# Fitting a helical minibinder to a Cro/C1-type protein

How does one small protein match a surface where oily side chains lie among acids and bases? It has to cover nonpolar groups without stranding charged ones away from water. The target posing this problem is a Cro/C1-type HTH DNA-binding domain-containing protein from Eubacteriales, possibly one domain of it.

Target sequence: MAVNFLEKLNFMMGKSGLTKYSLSKASGIPYTTVDGWYKKKCEGPKLNTLRKLAKYFETSIDFWVDDGSAEELLDDEIHHLAEQYHQLSEENRAILRKTAETLLEGQAACR

Starting minibinder, 75 residues: SDFAELAEEVLEFLPNASIADSAIAIFNLLQIFRLELAARRAPDPEERRRDLEDARDFKRTLRRHIRRARRRRRQ

A model of the two together, with the target as the first chain:
């Protein structure tokens, strides 16, 4: 298994609002296989499983097996926002973090 | 609560994190929050159990991510 497979998977699932169960249903990967990746029993996804991940998320197979940079996970807007965050003073970072928390709580309450 | 403790850990982590590590942490924290809220609203006990299990699994992965990222910064 690539060193960052679960990090990549969690990132893609988080962007799409997926659970392990909904990923299983949508991708055609058995739930026990998806759950197994998190339960320390994973020897790495098999080729058929990688094809299903690549098809569903519209990625190459190499994306999932490559030890490559997590920066390829970012779209331009997220990358730019993260850069702006790191350029802020600590005082302004704290303000941004509190604002983001408030917005996230508001969105969850509305749904 | 356990989510609040994790959120504070993420917030302390972000100022010293790379851009990519920050994005991963933020999206994982958002997903954990959504799962715990979904579990509270779930009408089916089995769906609630799965959502809470997912949240626990994602919390473990996020804490591991933060530890690895901090270790890389020290090296």
């Amino acid at each position: 298994m690539a060193v960052n497979f679960l990090e990549k998977l969690n990132f893609m699932m988080g962007k799409s609002g997926l659970t392990k169960y909904s990923l299983s249903k949508a991708s055609g990967i058995p739930y026990t296989t998806v759950d197994g990746w998190y339960k320390k029993k994973c020897e790495g996804p098999k080729l058929n499983t990688l094809r299903k991940l690549a098809k569903y998320f519209e990625t190459s197979i190499d994306f999932w097996v490559d030890d490559g940079s997590a920066e390829e996970l970012l779209d331009d807007e997220i990358h730019h926002l993260a850069e702006q965050y790191h350029q802020l003073s600590e005082e302004n970072r704290a303000i941004l973090r509190k604002t983001a928390e408030t917005l996230l709580e508001g969105q969850a309450a509305c749904r | 609560s356990d989510f609040a403790e994790l959120a504070e850990e993420v917030l302390e982590f972000l100022p010293n994190a790379s851009i990519a590590d920050s994005a991963i942490a933020i999206f994982n924290l958002l997903q954990i929050f959504r799962l715990e809220l979904a579990a509270r609203r779930a009408p089916d006990p089995e769906e609630r159990r799965r959502d809470l299990e997912d949240a626990r699994d994602f919390k473990r992965t996020l804490r591991r991510h933060i530890r690895r990222a901090r270790r890389r910064r020290r090296q």

Nothing is measured in a lab: all structures and outcomes are a model's predictions. Each variant is made from the running best, initially the starting design, and compared with it. Swaps come in groups, so explanations for any single swap are inferences.

## 1. R50W/E53K/D57E

On binder helix 3, Arg50 rests against target Tyr21, Glu53 pairs with target Lys39, and Asp57 with target Lys20 and Lys39. What happens with tryptophan, a reversed charge and a longer acid?

The variant ranks far lower and cannot be placed reliably. Lys53 may repel the target's lysines.

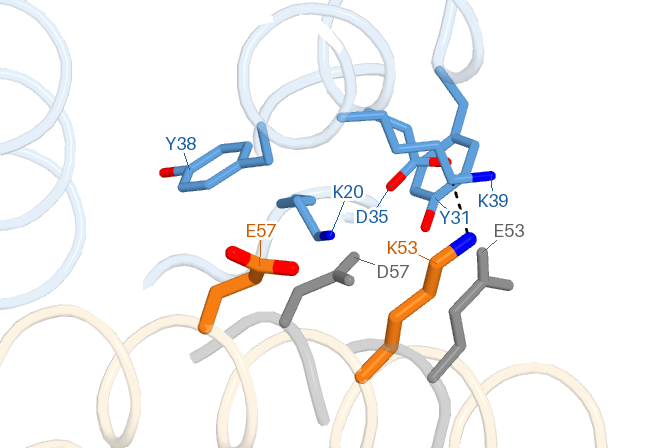
D57E and E53K, with old side chains gray, new ones orange, and target residues including Lys20, Asp35 and Lys39 blue. Throughout, dashed lines are the polar contacts of just the one model drawn; only those that persist from model to model count as bonds in the text.

## 2. E53W/F58Q

Binder Glu53 pairs with target Lys39, while Phe58 lies against target Asn10, Met13 and Tyr38. Can tryptophan and glutamine stand in?

The modelled interface deteriorates. No dependable pose emerges, though losing the acid is a plausible cause.

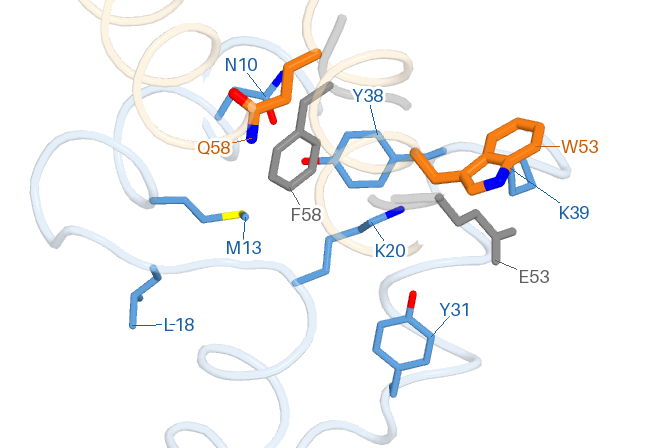
F58Q and E53W with target Asn10, Met13, Tyr38 and Lys39.

## 3. I24L/R50M

Ile24, on binder helix 2, only grazes target Glu7, Phe11, Ala70 and Leu73; binder Arg50 meets target Tyr21. How do leucine and methionine compare?

They come out ahead in the prediction and carry forward. Leu24 settles against target Phe11, and Met50 spans target Tyr21 and Tyr31. Both nonpolar shapes may fit these rings more closely.

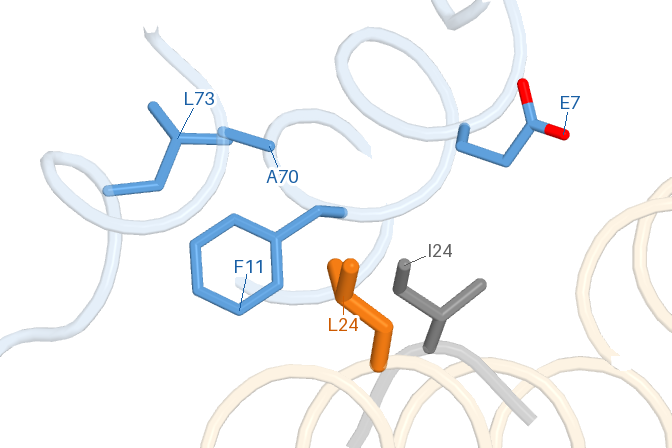
I24L with target Glu7, Phe11, Ala70 and Leu73.

## 4. M50W/D57N

Binder Met50 covers those tyrosines, and Asp57 bridges target Lys20 and Lys39. What if the first grows and the second turns neutral?

A much weaker binder is expected, with no trustworthy pose. Crowding, lost charge pairing or both could be responsible.

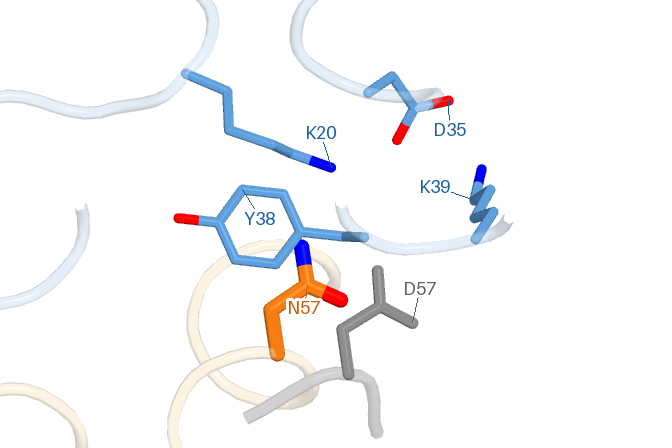
D57N with target Lys20, Asp35, Tyr38 and Lys39.

## 5. R41E/D57N

Arg41, on binder helix 2, touches target Ala108 and Ala109. What if it turns acidic while the lysine-paired Asp57 again becomes asparagine?

This variant ranks lower. The binder shifts, Glu41 has no lasting contact, and Asn57 keeps only target Tyr38. An amide cannot form salt bridges, which probably contributes.

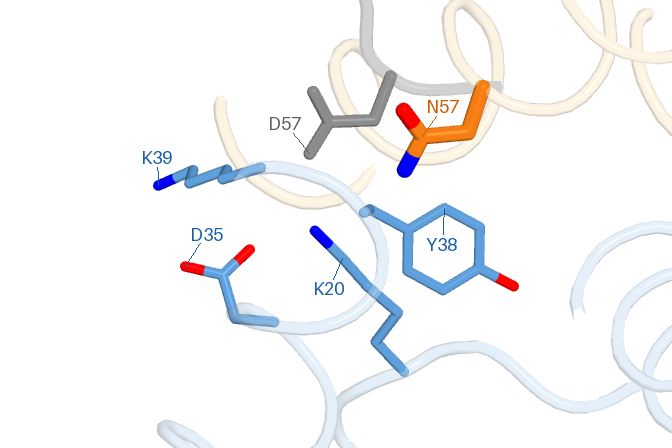
D57N beside target Lys20, Tyr38 and Lys39.

## 6. S22Y/F33H

On binder helix 2, Ser22 brushes target His86, and Phe33 leans on target Glu101 and Leu104. What do tyrosine and histidine bring?

The ranking is about level, and the running best stays. Tyr22 reaches target Leu103 and His33 hydrogen-bonds to target Asn92, but packing lost elsewhere may offset these gains.

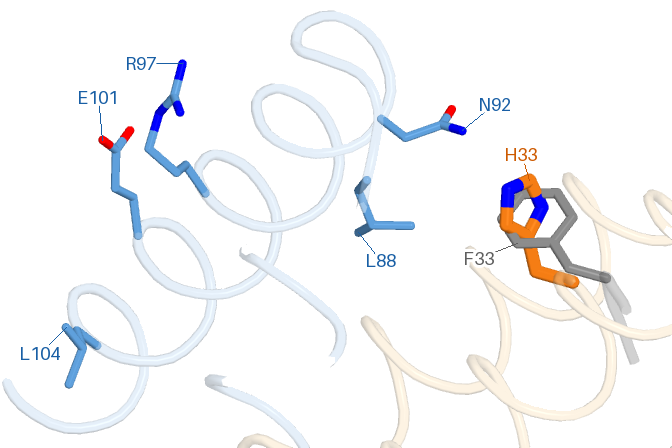
F33H with target Asn92, Glu101 and Leu104.

## 7. Q31N/H65F/R73A

Binder Gln31 touches target Gly14 and hydrogen-bonds to target Leu18's backbone. On helix 3, His65 meets target Glu7, while Arg73 has no regular partner. How do a shorter amide, phenylalanine and alanine fare?

The modelled interface improves, giving a new running best. Asn31 and Phe65 retain target Gly14 and Glu7 respectively. Hydrogen bonds are actually lost, so the contacts leave the gain unexplained.

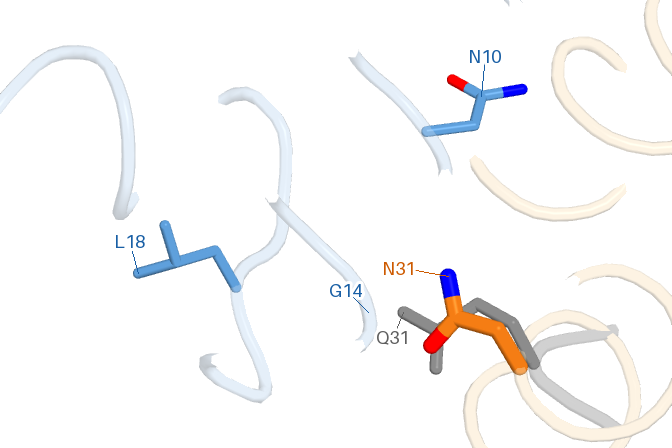
Q31N with target Asn10, Gly14 and Leu18.

## 8. A23R/F27H/L30I

Along binder helix 2, Ala23 meets target Leu74, Phe27 covers target Phe11, Gly14, Lys15 and Ile78, and Leu30 skims target Ala100. What follows from making this face more polar?

The swaps are predicted to impair binding. The pose moves: Arg23 hardly engages, His27 keeps only target Phe11, and Ile30 loses touch. Reduced nonpolar coverage is a likely cause.

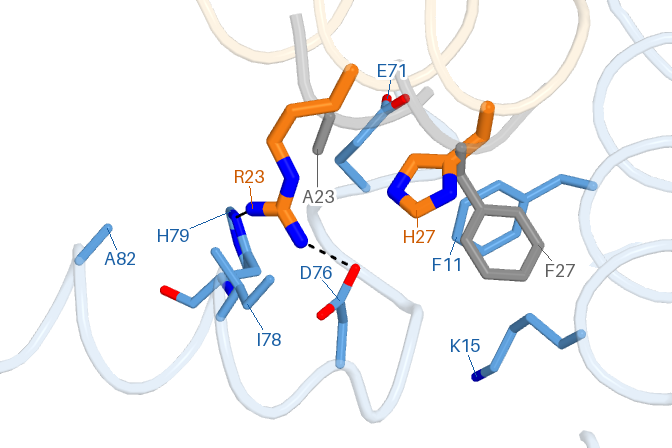
F27H and A23R with target Phe11, Lys15, Glu71 and Ile78.

## 9. N31Q/F58Y

Binder Asn31 sits on target Gly14, and Phe58 on target Asn10, Met13 and Tyr38. What does enlarging each a little do?

The variant falls far behind in the prediction. Gln31 retains target Gly14, but Tyr58 loses target Met13. Space may be limited at either position.

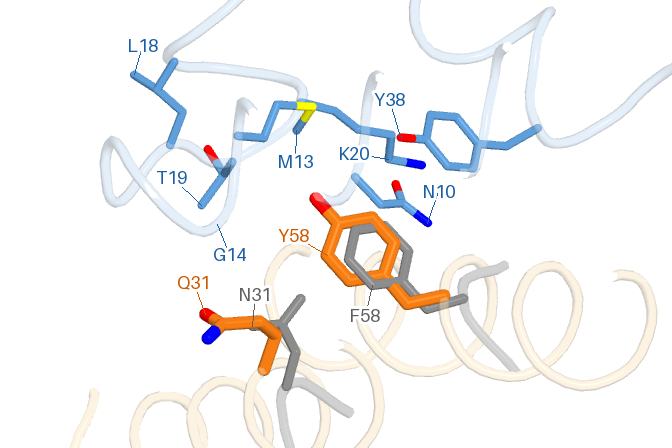
F58Y and N31Q with target Asn10, Met13, Gly14 and Tyr38.

## 10. N28M/F58Q

Binder Asn28 lightly contacts target Asn10 and Phe11; binder Phe58 still meets target Asn10, Met13 and Tyr38. How does F58Q fare alongside methionine?

The pair ranks higher and is kept. Met28 merely grazes target Asn10, and Gln58 rests against it. New packing by binder Ile19 and Ala20 might help. Variant 2 also contains F58Q, so its setback may reflect E53W or the earlier background.

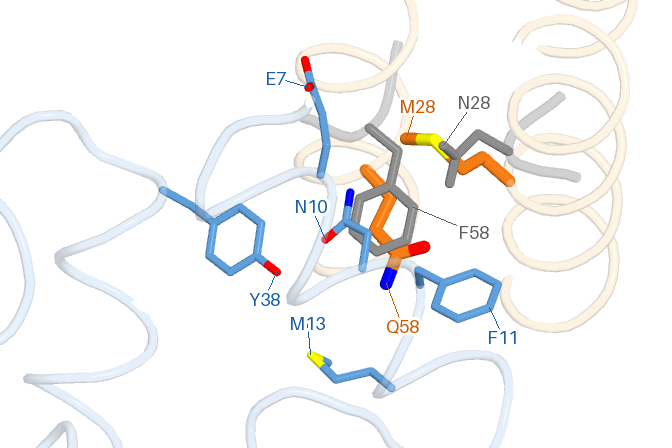
F58Q and N28M with target Asn10, Phe11, Met13 and Tyr38.

## 11. P15L/L24V

Pro15, in a binder loop, brushes target Glu90 and Arg93. Binder Leu24 now nestles among target Val3, Phe11, Ala70 and Leu73. What if they become leucine and valine?

The modelled interface deteriorates sharply. Leu15 stays peripheral, and Val24 keeps only target Ala70, suggesting valine is too short for this pocket.

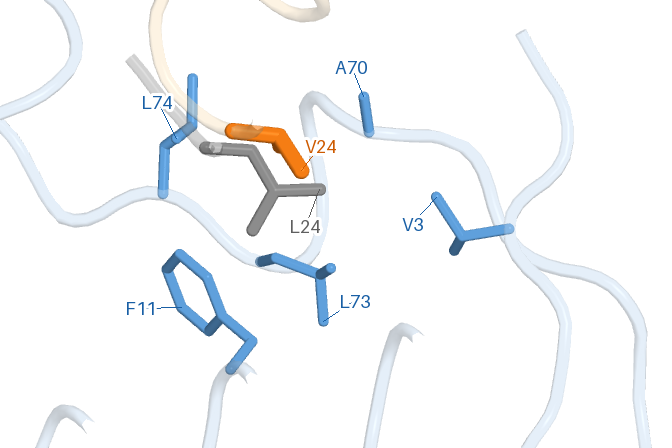
L24V with target Val3, Phe11, Ala70 and Leu73.

## 12. L14V/E53D

Leu14, on binder helix 1, touches target Tyr85. Binder Glu53 bridges target Lys20 and Lys39, near target Asp35. What does shortening both do?

It is predicted to improve binding, and both swaps carry forward. Val14 disengages, while Asp53 preserves the salt bridges. A shorter acid may sacrifice less flexibility on binding, though the contacts show no clear gain.

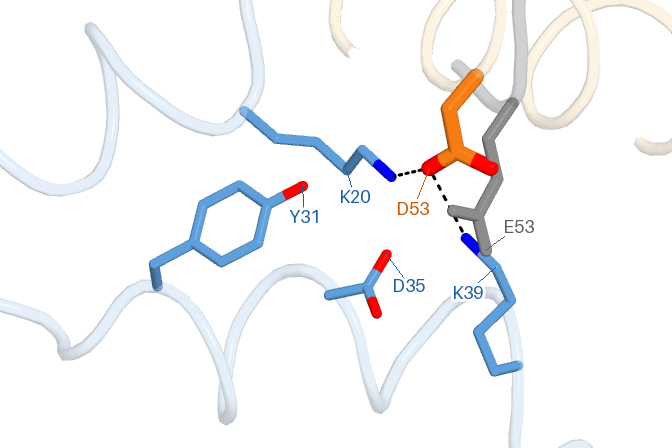
E53D with target Lys20, Asp35 and Lys39.

## 13. A7L/E36R

Neither Ala7 on binder helix 1 nor Glu36 on helix 2 consistently meets the target. What changes with leucine and arginine?

A weaker binder is expected. Arg36 stays free, and Leu7 reaches target Ala100, Glu101 and Leu104. However, the pose shifts and binder Leu24 loses target Val3 and Phe11, apparently a poor trade.

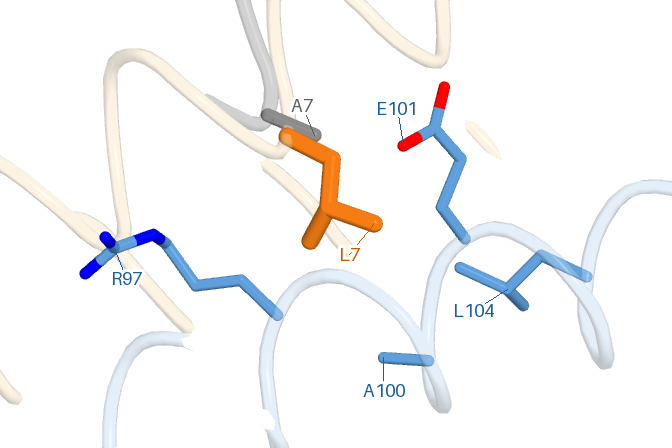
A7L with target Ala100, Glu101 and Leu104, the old binder overlaid on the new pose.

## 14. L24I/R40S

Binder Leu24 occupies the pocket around target Phe11, while Arg40, further along helix 2, lacks a stable partner. How do isoleucine and serine compare?

They rank lower. The binder moves, Ile24 misses target Val3, and Ser40 remains unengaged. Branching next to the backbone may suit this pocket less well.

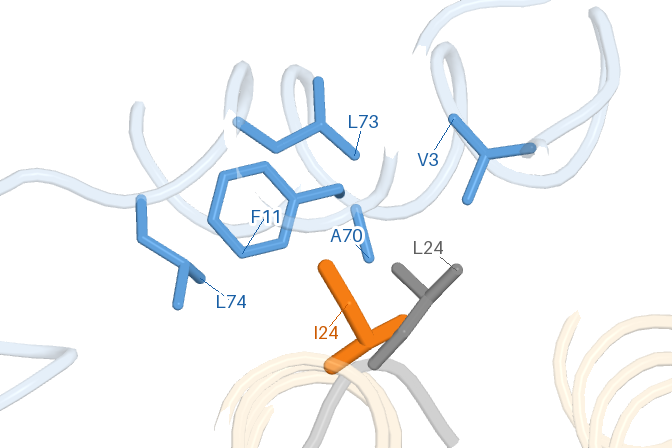
L24I with target Val3, Phe11, Ala70 and Leu73.

## 15. M50F/D53Y

Binder Met50 spans target Tyr21 and Tyr31, and Asp53 pairs with target Lys20 and Lys39. What if both turn aromatic?

The variant comes out far behind in the prediction. In an altered pose, Phe50 retains only target Tyr31 and Tyr53 scarcely reaches target Lys20. The missing salt bridges probably matter.

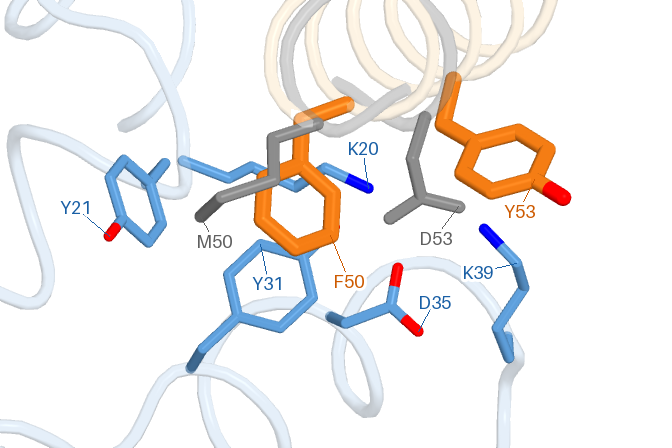
D53Y and M50F with target Lys20, Tyr21, Tyr31 and Lys39.

## 16. S18Y/Q58L

Ser18, in a binder loop, skims target Glu71, and Gln58 lies against target Asn10. What do tyrosine and leucine offer?

They are predicted to impair binding greatly. Tyr18 grazes target His86 and Leu58 keeps target Asn10, but the binder shifts. Its Leu24 loses target Val3 and Leu73, which may explain the drop.

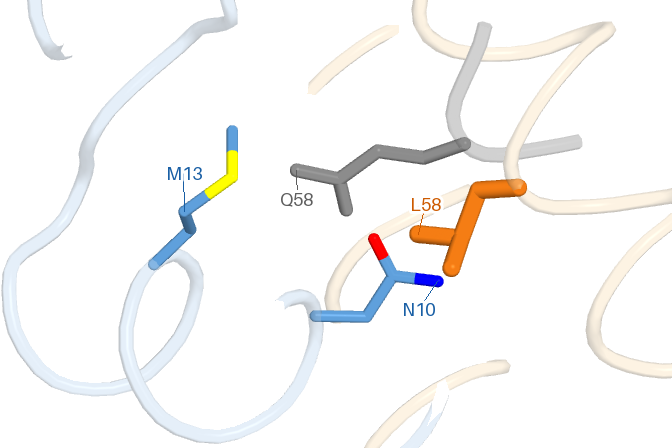
Q58L with target Asn10 and Met13.

## 17. N31D/E36D

Binder Asn31 rests on target Gly14, while Glu36 has no persistent contact. What happens when both become aspartate?

The variant ranks far lower. The pose changes, although Asp31 still meets target Gly14 and Asp36 stays free. Pressing an unpaired charge against the target may be costly.

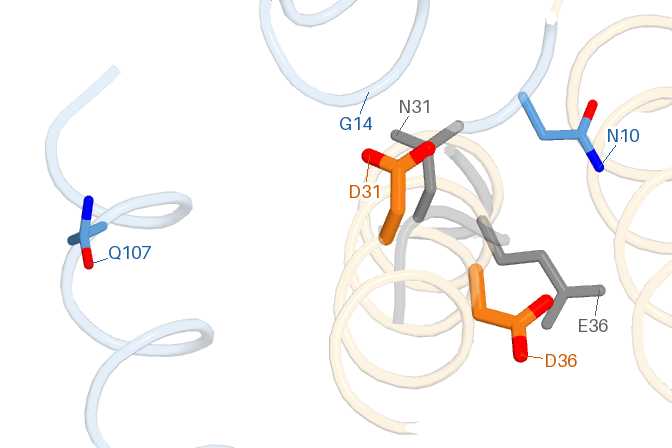
N31D and E36D with target Asn10, Gly14 and Gln107.

## 18. F27D/R68E

Binder Phe27 covers target Phe11, Gly14 and Lys15. Binder Arg68 touches target Met1, hydrogen-bonds to target Ala2's backbone and pairs with target Glu7. How do acids fare here?

A far weaker binder is expected. The pose shifts, Asp27 keeps only target Phe11, and Glu68 just brushes target Met1. Lost packing and lost charge pairing probably both contribute.

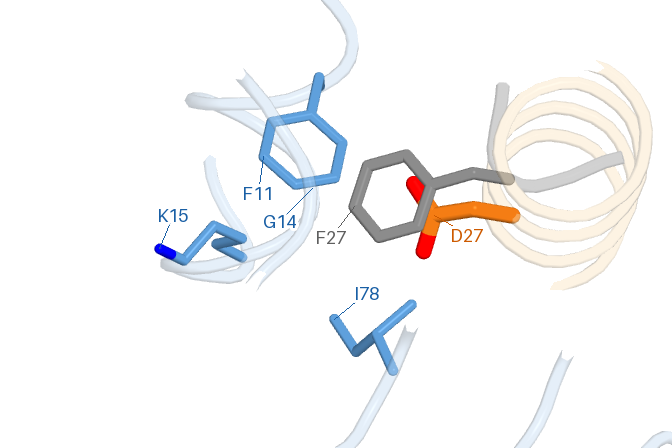
F27D with target Phe11, Gly14, Lys15 and Ile78.

## What the predictions favor

Variant 12 is the overall best, ranking far above the start with a confidently predicted interface. It carries L14V/I24L/N28M/Q31N/R50M/E53D/F58Q/H65F/R73A.

Final sequence: SDFAELAEEVLEFVPNASIADSALAIFMLLNIFRLELAARRAPDPEERRMDLDDARDQKRTLRRFIRRARRRARQ

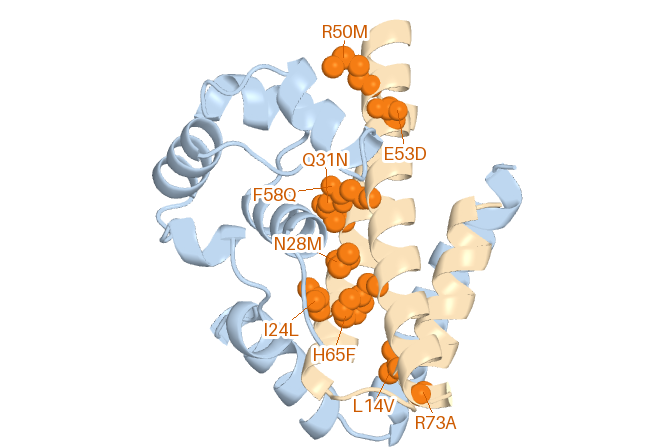
The final complex, target pale blue and binder pale orange, with side chains changed from the start as orange spheres.

Binder helices 2 and 3 carry the modelled interface. On helix 2, the predictions favor leucine at 24 among target Val3, Phe11, Ala70 and Leu73, phenylalanine at 27 over target Phe11, and a short neutral amide at 31 against target Gly14.

On helix 3, they favor flexible methionine at 50 against the target's tyrosines, and aspartates at 53 and 57 facing target Lys20 and Lys39. Binder Gln58 meets target Asn10, while binder Phe65 and Arg68 engage target Met1 and Glu7. The binder's Ala20, Asp54 and Thr61 add packing but remain untested.

The predictions argue against removing those acids, placing bulky rings at 50, using valine or isoleucine at 24, or introducing acids at 27, 31 or 68. They also disfavor new peripheral contacts that displace the binder from its nonpolar pocket. Each preference rests on grouped swaps, so those recurring across variants deserve the most weight.